The target is the Rho-GAP domain of chimpanzee (Pan troglodytes) Oligophrenin-1.

Target sequence: MELNEVGFKFVRKCINIIETKGIKTEGLYRTVGSNIQVQKLLNAFFDPKCPGDVDFHNSDWDIKTITSSLKFYLRNLSEPVMTYRLHKELVSAAKSDNLDYRLGAIHSLVYKLPEKNREMLELLIRHLVNVCEHSKENLMTPSNMGVIFGPTLMRAQEDTVAAMMNIKFQNIVVEILIEHFGKIY

Starting nanobody, numbered sequentially along the chain: EVQLVESGGRLVRTGGSLRLSCAASGRTSGVDASGWFRQAPGKEREVVAAIRLISGTTWHADFVKGRFTISRDNAKNTVYLQMNSLKPEDTAVYYCAAGSGFEALGQQGYWGQGTQVTVSS

The predicted pose of the binder on its target:
Amino acid sequence: MELNEVGFKFVRKCINIIETKGIKTEGLYRTVGSNIQVQKLLNAFFDPKCPGDVDFHNSDWDIKTITSSLKFYLRNLSEPVMTYRLHKELVSAAKSDNLDYRLGAIHSLVYKLPEKNREMLELLIRHLVNVCEHSKENLMTPSNMGVIFGPTLMRAQEDTVAAMMNIKFQNIVVEILIEHFGKIY
Amino acid sequence: EVQLVESGGRLVRTGGSLRLSCAASGRTSGVDASGWFRQAPGKEREVVAAIRLISGTTWHADFVKGRFTISRDNAKNTVYLQMNSLKPEDTAVYYCAAGSGFEALGQQGYWGQGTQVTVSS
């Protein structure tokens, strides 16, 4: 999976259908779709013969299949949206007890992302803000989104037990991005 | 698609030894990491030891180094935790986990139901 034009089309289409038909779904993004259905959707959308030729509005794709497919695409990028290069600094920023420092450091790091990565991140976090605005119906909070999207948007380059132990700071980065979206973008 | 079953937890005396077993079944392709976690009452779950199933590379938390040893038997799809010089502080429910790598153990891994280890004074 690559961060390319077909990938942006996929993400925009997923966000559109989720926000128009599924924003009030209880446990949105937390509930998991069928692996079989997720692979069918991804294989159809990313078919090299017919890329992007899937109708989300007139098909029987349920919302949990669409949210799971979106997460799968992001998790299976060759490099995570927030990149390997910035991962250590993002984790380090999240470890700080000083909220103003933490927010400013994360803000600075977002603007060190390559342009495509920063654009995708803005698209996603804006969507997650919209999801959290419906938390009374869908029961999803910035904290819940941080747990789900921390490992979806960030990944250590080396697979170590230390990286596993730092996962909670990845979750905090995403929670901060959602809670302070207007200050960062 | 992977099922993990822990066994071997019981009551032991301070200074005693115990071996925990974690048998894996189901679809294990793509699984290359396994580990042991523990959770004492009122405490957060913590990683005790981890192993790469293909290479055999191990990791042990500092609080168990020299006392606990993780190992594997790939022919039996089983991971072990040998626990020596047990202390009351080792009293916890011990969980086996498996995943595609060490990072996956923390969020995307498969988990067993746990086995109780109790160390009496």

Every structure and binding effect described here is computed, and none is measured.

## Candidate 1: A50F

What does A50F, in CDR2, do to the starting design? Its predicted effect is strongly negative. A50 only grazes the target's V161, and with phenylalanine there the nanobody has no reliably predicted pose. The ring probably needs more room than this spot offers, and the starting design remains the current lead.

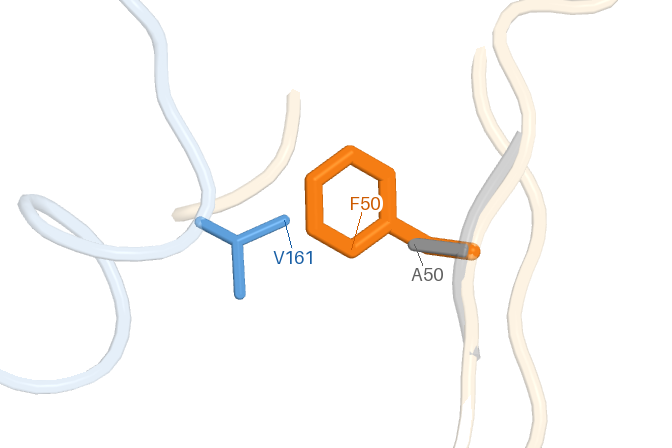
A50F is laid onto the earlier pose beside target V161, with the old side chain gray, the new one orange and target residues blue. Only one of the repeated predictions is pictured each time, with dashes for its possible hydrogen bonds; the text follows the consensus of the predictions, so the two can differ.

## Candidate 2: F102R+L105F

How does the CDR3 pair F102R+L105F compare with the current lead? It is far inferior by the score. F102 rests against target D159, T160 and V161 and hydrogen-bonds to D159 through its own backbone, while L105 just reaches target M164. The candidate cannot be placed with confidence, and this pair alone does not show how the cost divides between its mutations.

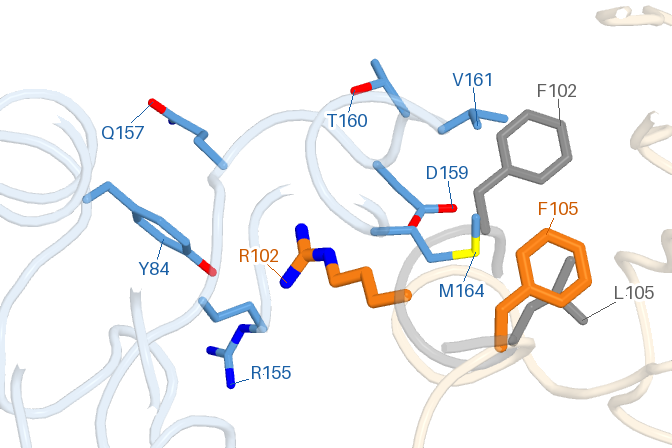
F102R+L105F is overlaid on the earlier pose near target D159, T160, V161 and M164.

## Candidate 3: G101L

What happens when G101L adds a side chain to CDR3? The predicted effect is large and negative. G101 makes only a glancing contact with target D159, and the leucine version has no dependable pose. The loop may need the small size or backbone freedom of glycine here.

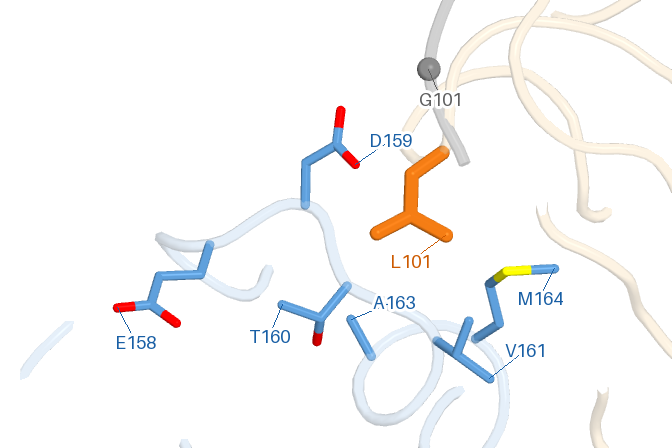
G101L is shown with nearby target residues, including D159, T160 and V161.

## Candidate 4: R52V

How does R52V, in CDR2, fare? By the score it is far inferior to the current lead. R52 forms a salt bridge with target D159 and a hydrogen bond to that residue's backbone. A valine side chain can supply neither, which likely explains why no convincing complex emerges.

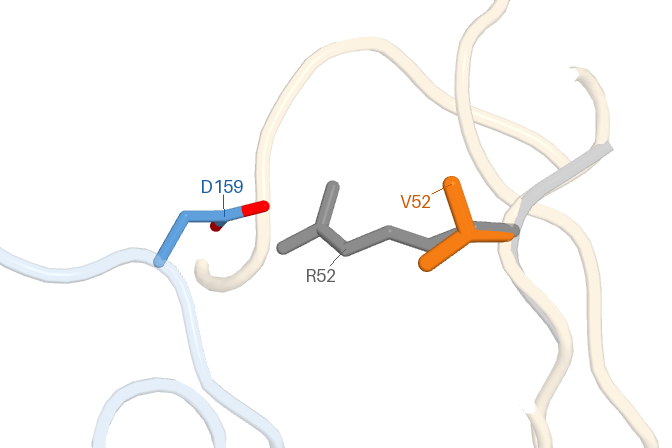
R52V is placed on the earlier pose next to target D159.

## Candidate 5: R52L+F102G

What follows from changing two loops with R52L+F102G? A strongly negative effect is predicted, and the pose is uncertain. Leucine cannot reproduce the polar bonds from R52 to target D159, and glycine leaves no side chain to cover target D159, T160 and V161. Either loss could matter, but the two are not separated here.

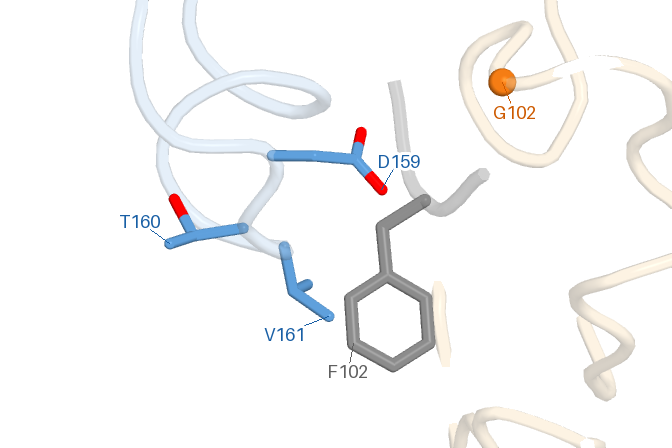
F102G is superimposed on the earlier pose beside target D159, T160 and V161.

## Candidate 6: L105F

What does L105F do by itself? It is inferior to the current lead by the score. L105 brushes target M164, and the phenylalanine version lacks a trustworthy pose, perhaps because a rigid ring fits poorly there. The drop is smaller than with F102R+L105F, suggesting that F102R carries a cost of its own.

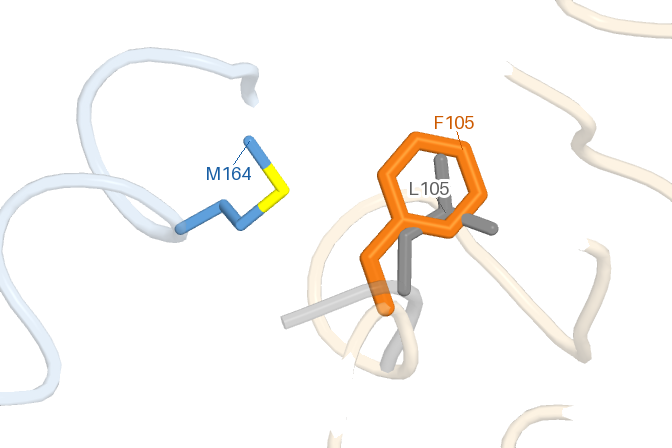
L105F is laid onto the earlier pose by target M164.

## Candidate 7: F102E+Q107H

Where does F102E+Q107H rank? It is far inferior by the score, with no reliable placement. In the current lead, F102 covers target D159 through V161, and Q107 leans on target P151 and I167. Glutamate would put a negative charge near D159, a plausible penalty, though the histidine may also contribute.

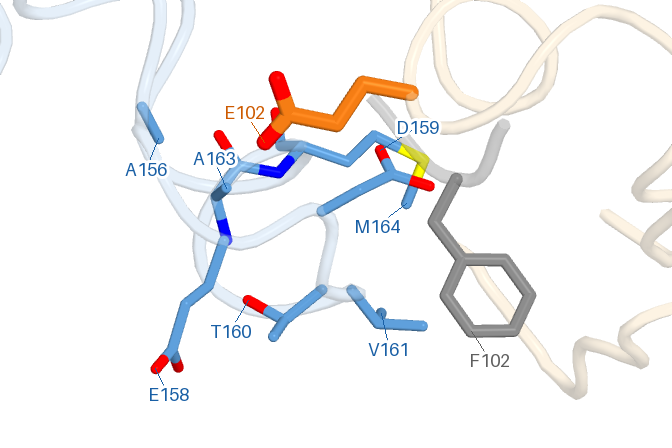
F102E is overlaid on the earlier pose among target residues including E158, D159, T160 and V161.

## Candidate 8: F102H

What comes of exchanging one ring for another with F102H? The predicted effect is negative, and the pose becomes uncertain. Histidine is smaller and more polar than phenylalanine, so it may be a poorer cover for target D159, T160 and V161.

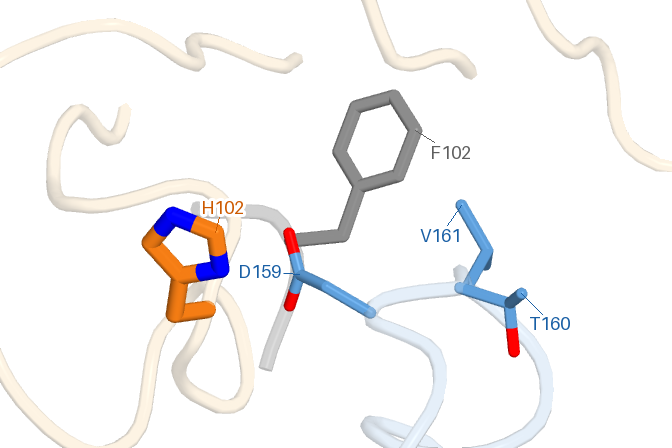
F102H is set on the earlier pose against target D159, T160 and V161.

## Candidate 9: F102H+Q107F

How does F102H+Q107F compare with the current lead? The predicted effect is strongly negative, a greater loss than with F102H alone. Q107F therefore seems to add a penalty in this setting. A phenyl ring may be too bulky where Q107 meets target P151 and I167, but there is no dependable pose to confirm that.

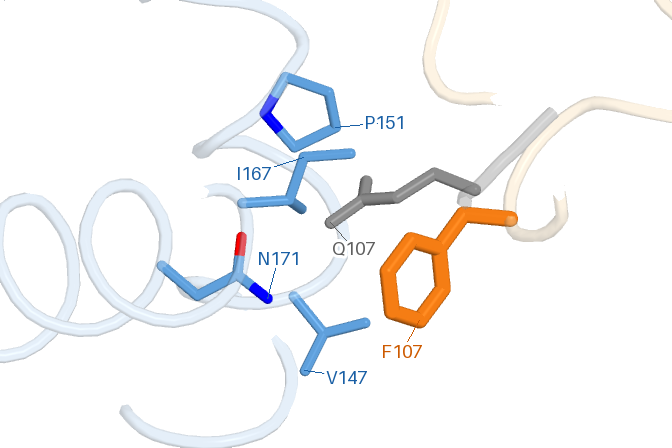
Q107F is laid onto the earlier pose near target V147, P151, I167 and N171.

## Candidate 10: L105G

What happens when L105G removes a side chain? The candidate is far inferior by the score and cannot be positioned confidently. The faint contact between L105 and target M164 does not explain so large a loss. Leucine may help hold CDR3 in shape, whereas glycine would loosen it.

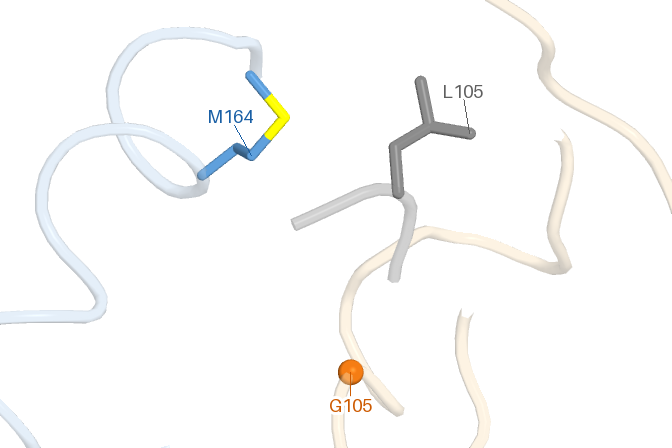
L105G is superimposed on the earlier pose beside target M164.

## Candidate 11: R52P

What is the effect of R52P? It is predicted to be strongly negative, with no settled pose. Proline restricts the backbone and cannot make arginine's bonds to target D159. Since valine also fares badly here, losing those bonds is the simplest shared explanation.

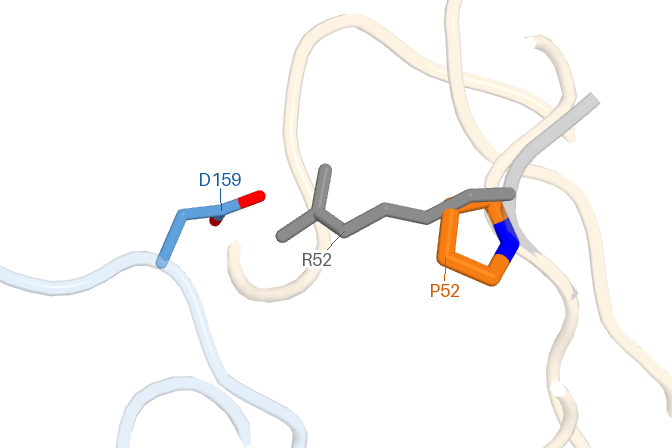
R52P is overlaid on the earlier pose next to target D159.

## Candidate 12: E103R+G106K

How does E103R+G106K, in CDR3, fare? It is superior by the score and becomes the current lead, so both mutations carry forward.

E103 touches target I167 but holds a negative charge close to target D159. R103 keeps the hydrogen bond from its own backbone to D159 and replaces the like-charge pairing with a salt bridge. It also hydrogen-bonds to the backbone of target A156 and lies against target R155, D159, A163, M164 and I167, although R155 is itself positive.

Where G106 scarcely reaches target M164 and I167, K106 rests on M164, and the binder's L105 now settles against that methionine too. Better charge matching and fuller packing are both plausible causes, and neither mutation can take sole credit.

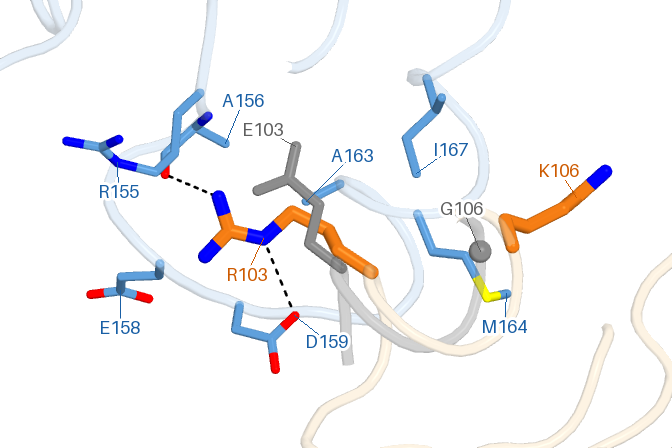
E103R+G106K is shown with target residues including R155, A156, D159, M164 and I167.

## Candidate 13: F102S

What does F102S do in the new current lead? Its predicted effect is strongly negative, leaving no credible pose. Small, polar serine could in principle keep the backbone hydrogen bond to target D159. The loss therefore probably reflects the missing ring over target D159, T160 and V161.

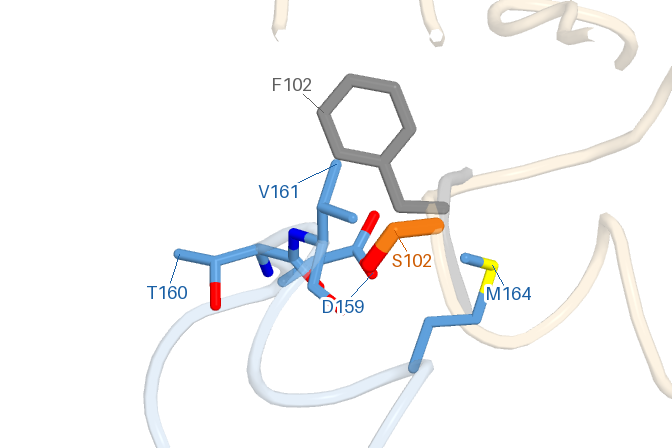
F102S is placed on the earlier pose near target D159, T160, V161 and M164.

## Candidate 14: K106L

Where does K106L rank? By the score it is far inferior to the current lead. K106 lies against target M164, yet hydrophobic leucine yields no reliable complex, so that contact alone does not explain the result. The position may suit a flexible chain with a water-friendly tip better than a branched one.

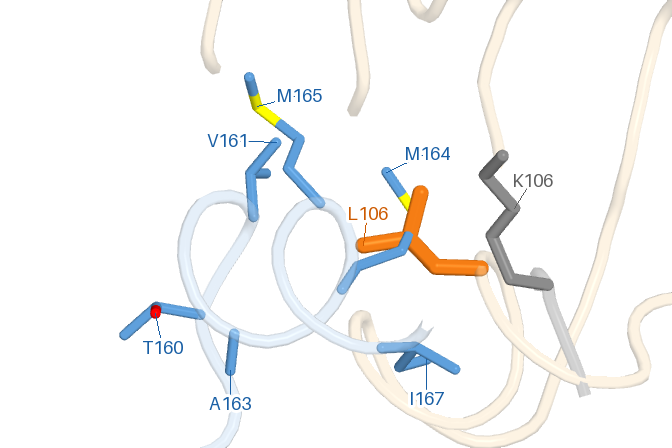
K106L is laid onto the earlier pose among target residues including M164, M165 and I167.

## Candidate 15: W59F

What follows from W59F, in CDR2? A negative effect is predicted. W59 spans target V161 and M165, while F59 retains only the V161 contact. Tryptophan's larger ring system appears to supply the reach needed to cover both helical residues.

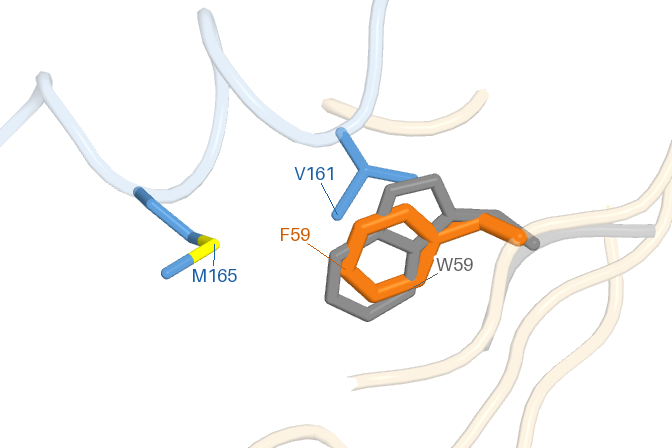
W59F is shown beside target V161 and M165.

## Candidate 16: L105M

How does L105M compare with the current lead? The predicted effect is positive, and the mutation is kept. M105 has only a light contact with target M164, less than L105 has, but the binder's F102 now reaches M164 as well. Flexible, unbranched methionine may let the loop settle while still supporting it, which would also fit the poor results with phenylalanine and glycine.

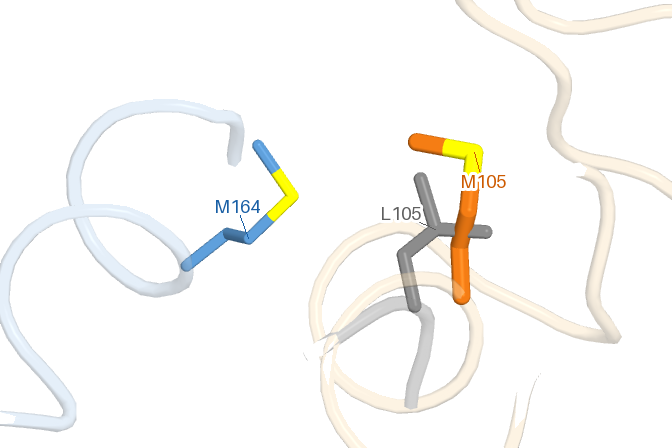
L105M is shown next to target M164.

## Candidate 17: F102K+R103H

What does F102K+R103H do? The candidate is far inferior by the score, and its placement is unresolved. Lysine removes the ring that covers target D159, T160, V161 and M164. Histidine, shorter than arginine and mostly neutral, is unlikely to keep the salt bridge to target D159 or the hydrogen bond to the backbone of target A156. Either mutation or both could be responsible.

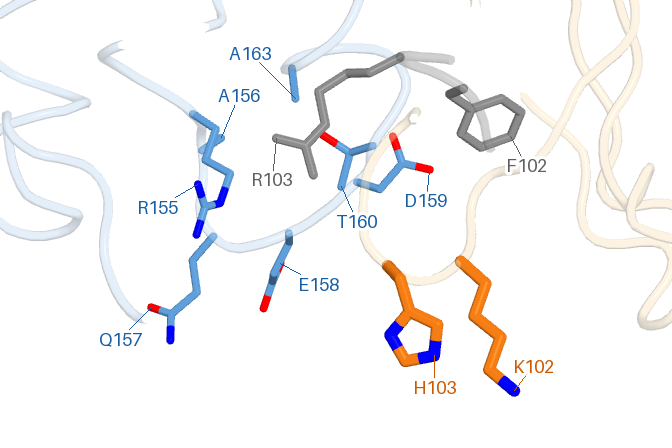
F102K+R103H is overlaid on the earlier pose near target R155, A156, D159 and T160.

## Candidate 18: Q107L

What is the effect of Q107L, in CDR3? It is predicted to be strongly positive, and this candidate becomes the current lead. Just before the mutation, Q107 rests only on target I167, whereas L107 lies against both P151 and I167, a nonpolar pair that should suit leucine.

The binder's R103 also rearranges. It gives up its salt bridge and packing with target D159 and its hydrogen bond to target A156. In exchange it hydrogen-bonds to the backbones of target P151 and M154 and lies along target R155. The gain may come from both the leucine's fit and this shift.

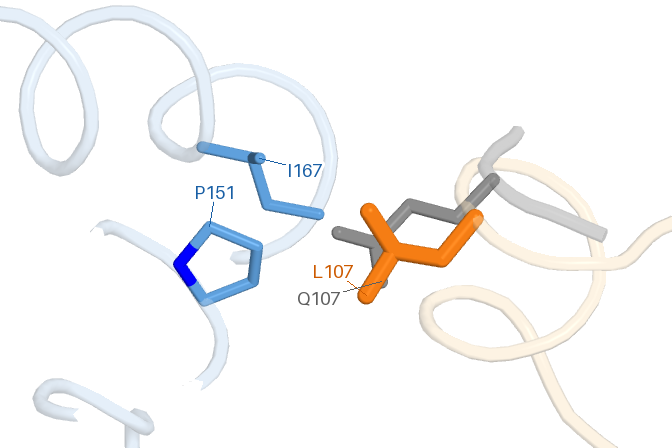
Q107L is shown with target P151 and I167.

## What the predictions favor

The best design overall carries E103R+L105M+G106K+Q107L and is far superior to the start by the score, with a confidently predicted interface.

Its sequence is: EVQLVESGGRLVRTGGSLRLSCAASGRTSGVDASGWFRQAPGKEREVVAAIRLISGTTWHADFVKGRFTISRDNAKNTVYLQMNSLKPEDTAVYYCAAGSGFRAMKLQGYWGQGTQVTVSS

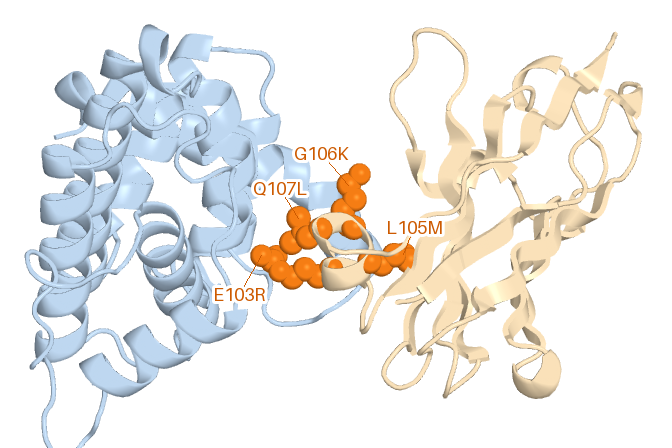
The whole final complex shows the target in pale blue and the binder in pale orange, with side chains that differ from the start as orange spheres.

The predictions favor a binder that covers the target's nonpolar helical surface while making polar bonds to the adjoining loop. On the helical side, framework F37 and V47 meet target M164, V47 also reaches M165, and the broad ring of W59 spans target V161 and M165. CDR3 does best with phenylalanine at 102, flexible methionine and lysine at 105 and 106 against target M164, and leucine at 107 against target P151 and I167.

On the loop side, arginine is favored at binder positions 52 and 103. R52 provides the salt bridge to target D159, while the R103 side chain ends up bonding to the target's backbone, so its reach may matter as much as its charge.

The predictions argue against bulky replacements for the binder's A50 and G101, losing R52, shrinking W59, or trading F102 for a small, polar or charged residue. They also disfavor glycine or phenylalanine at 105, leucine at 106 and, on the evidence of one paired mutation, phenylalanine at 107.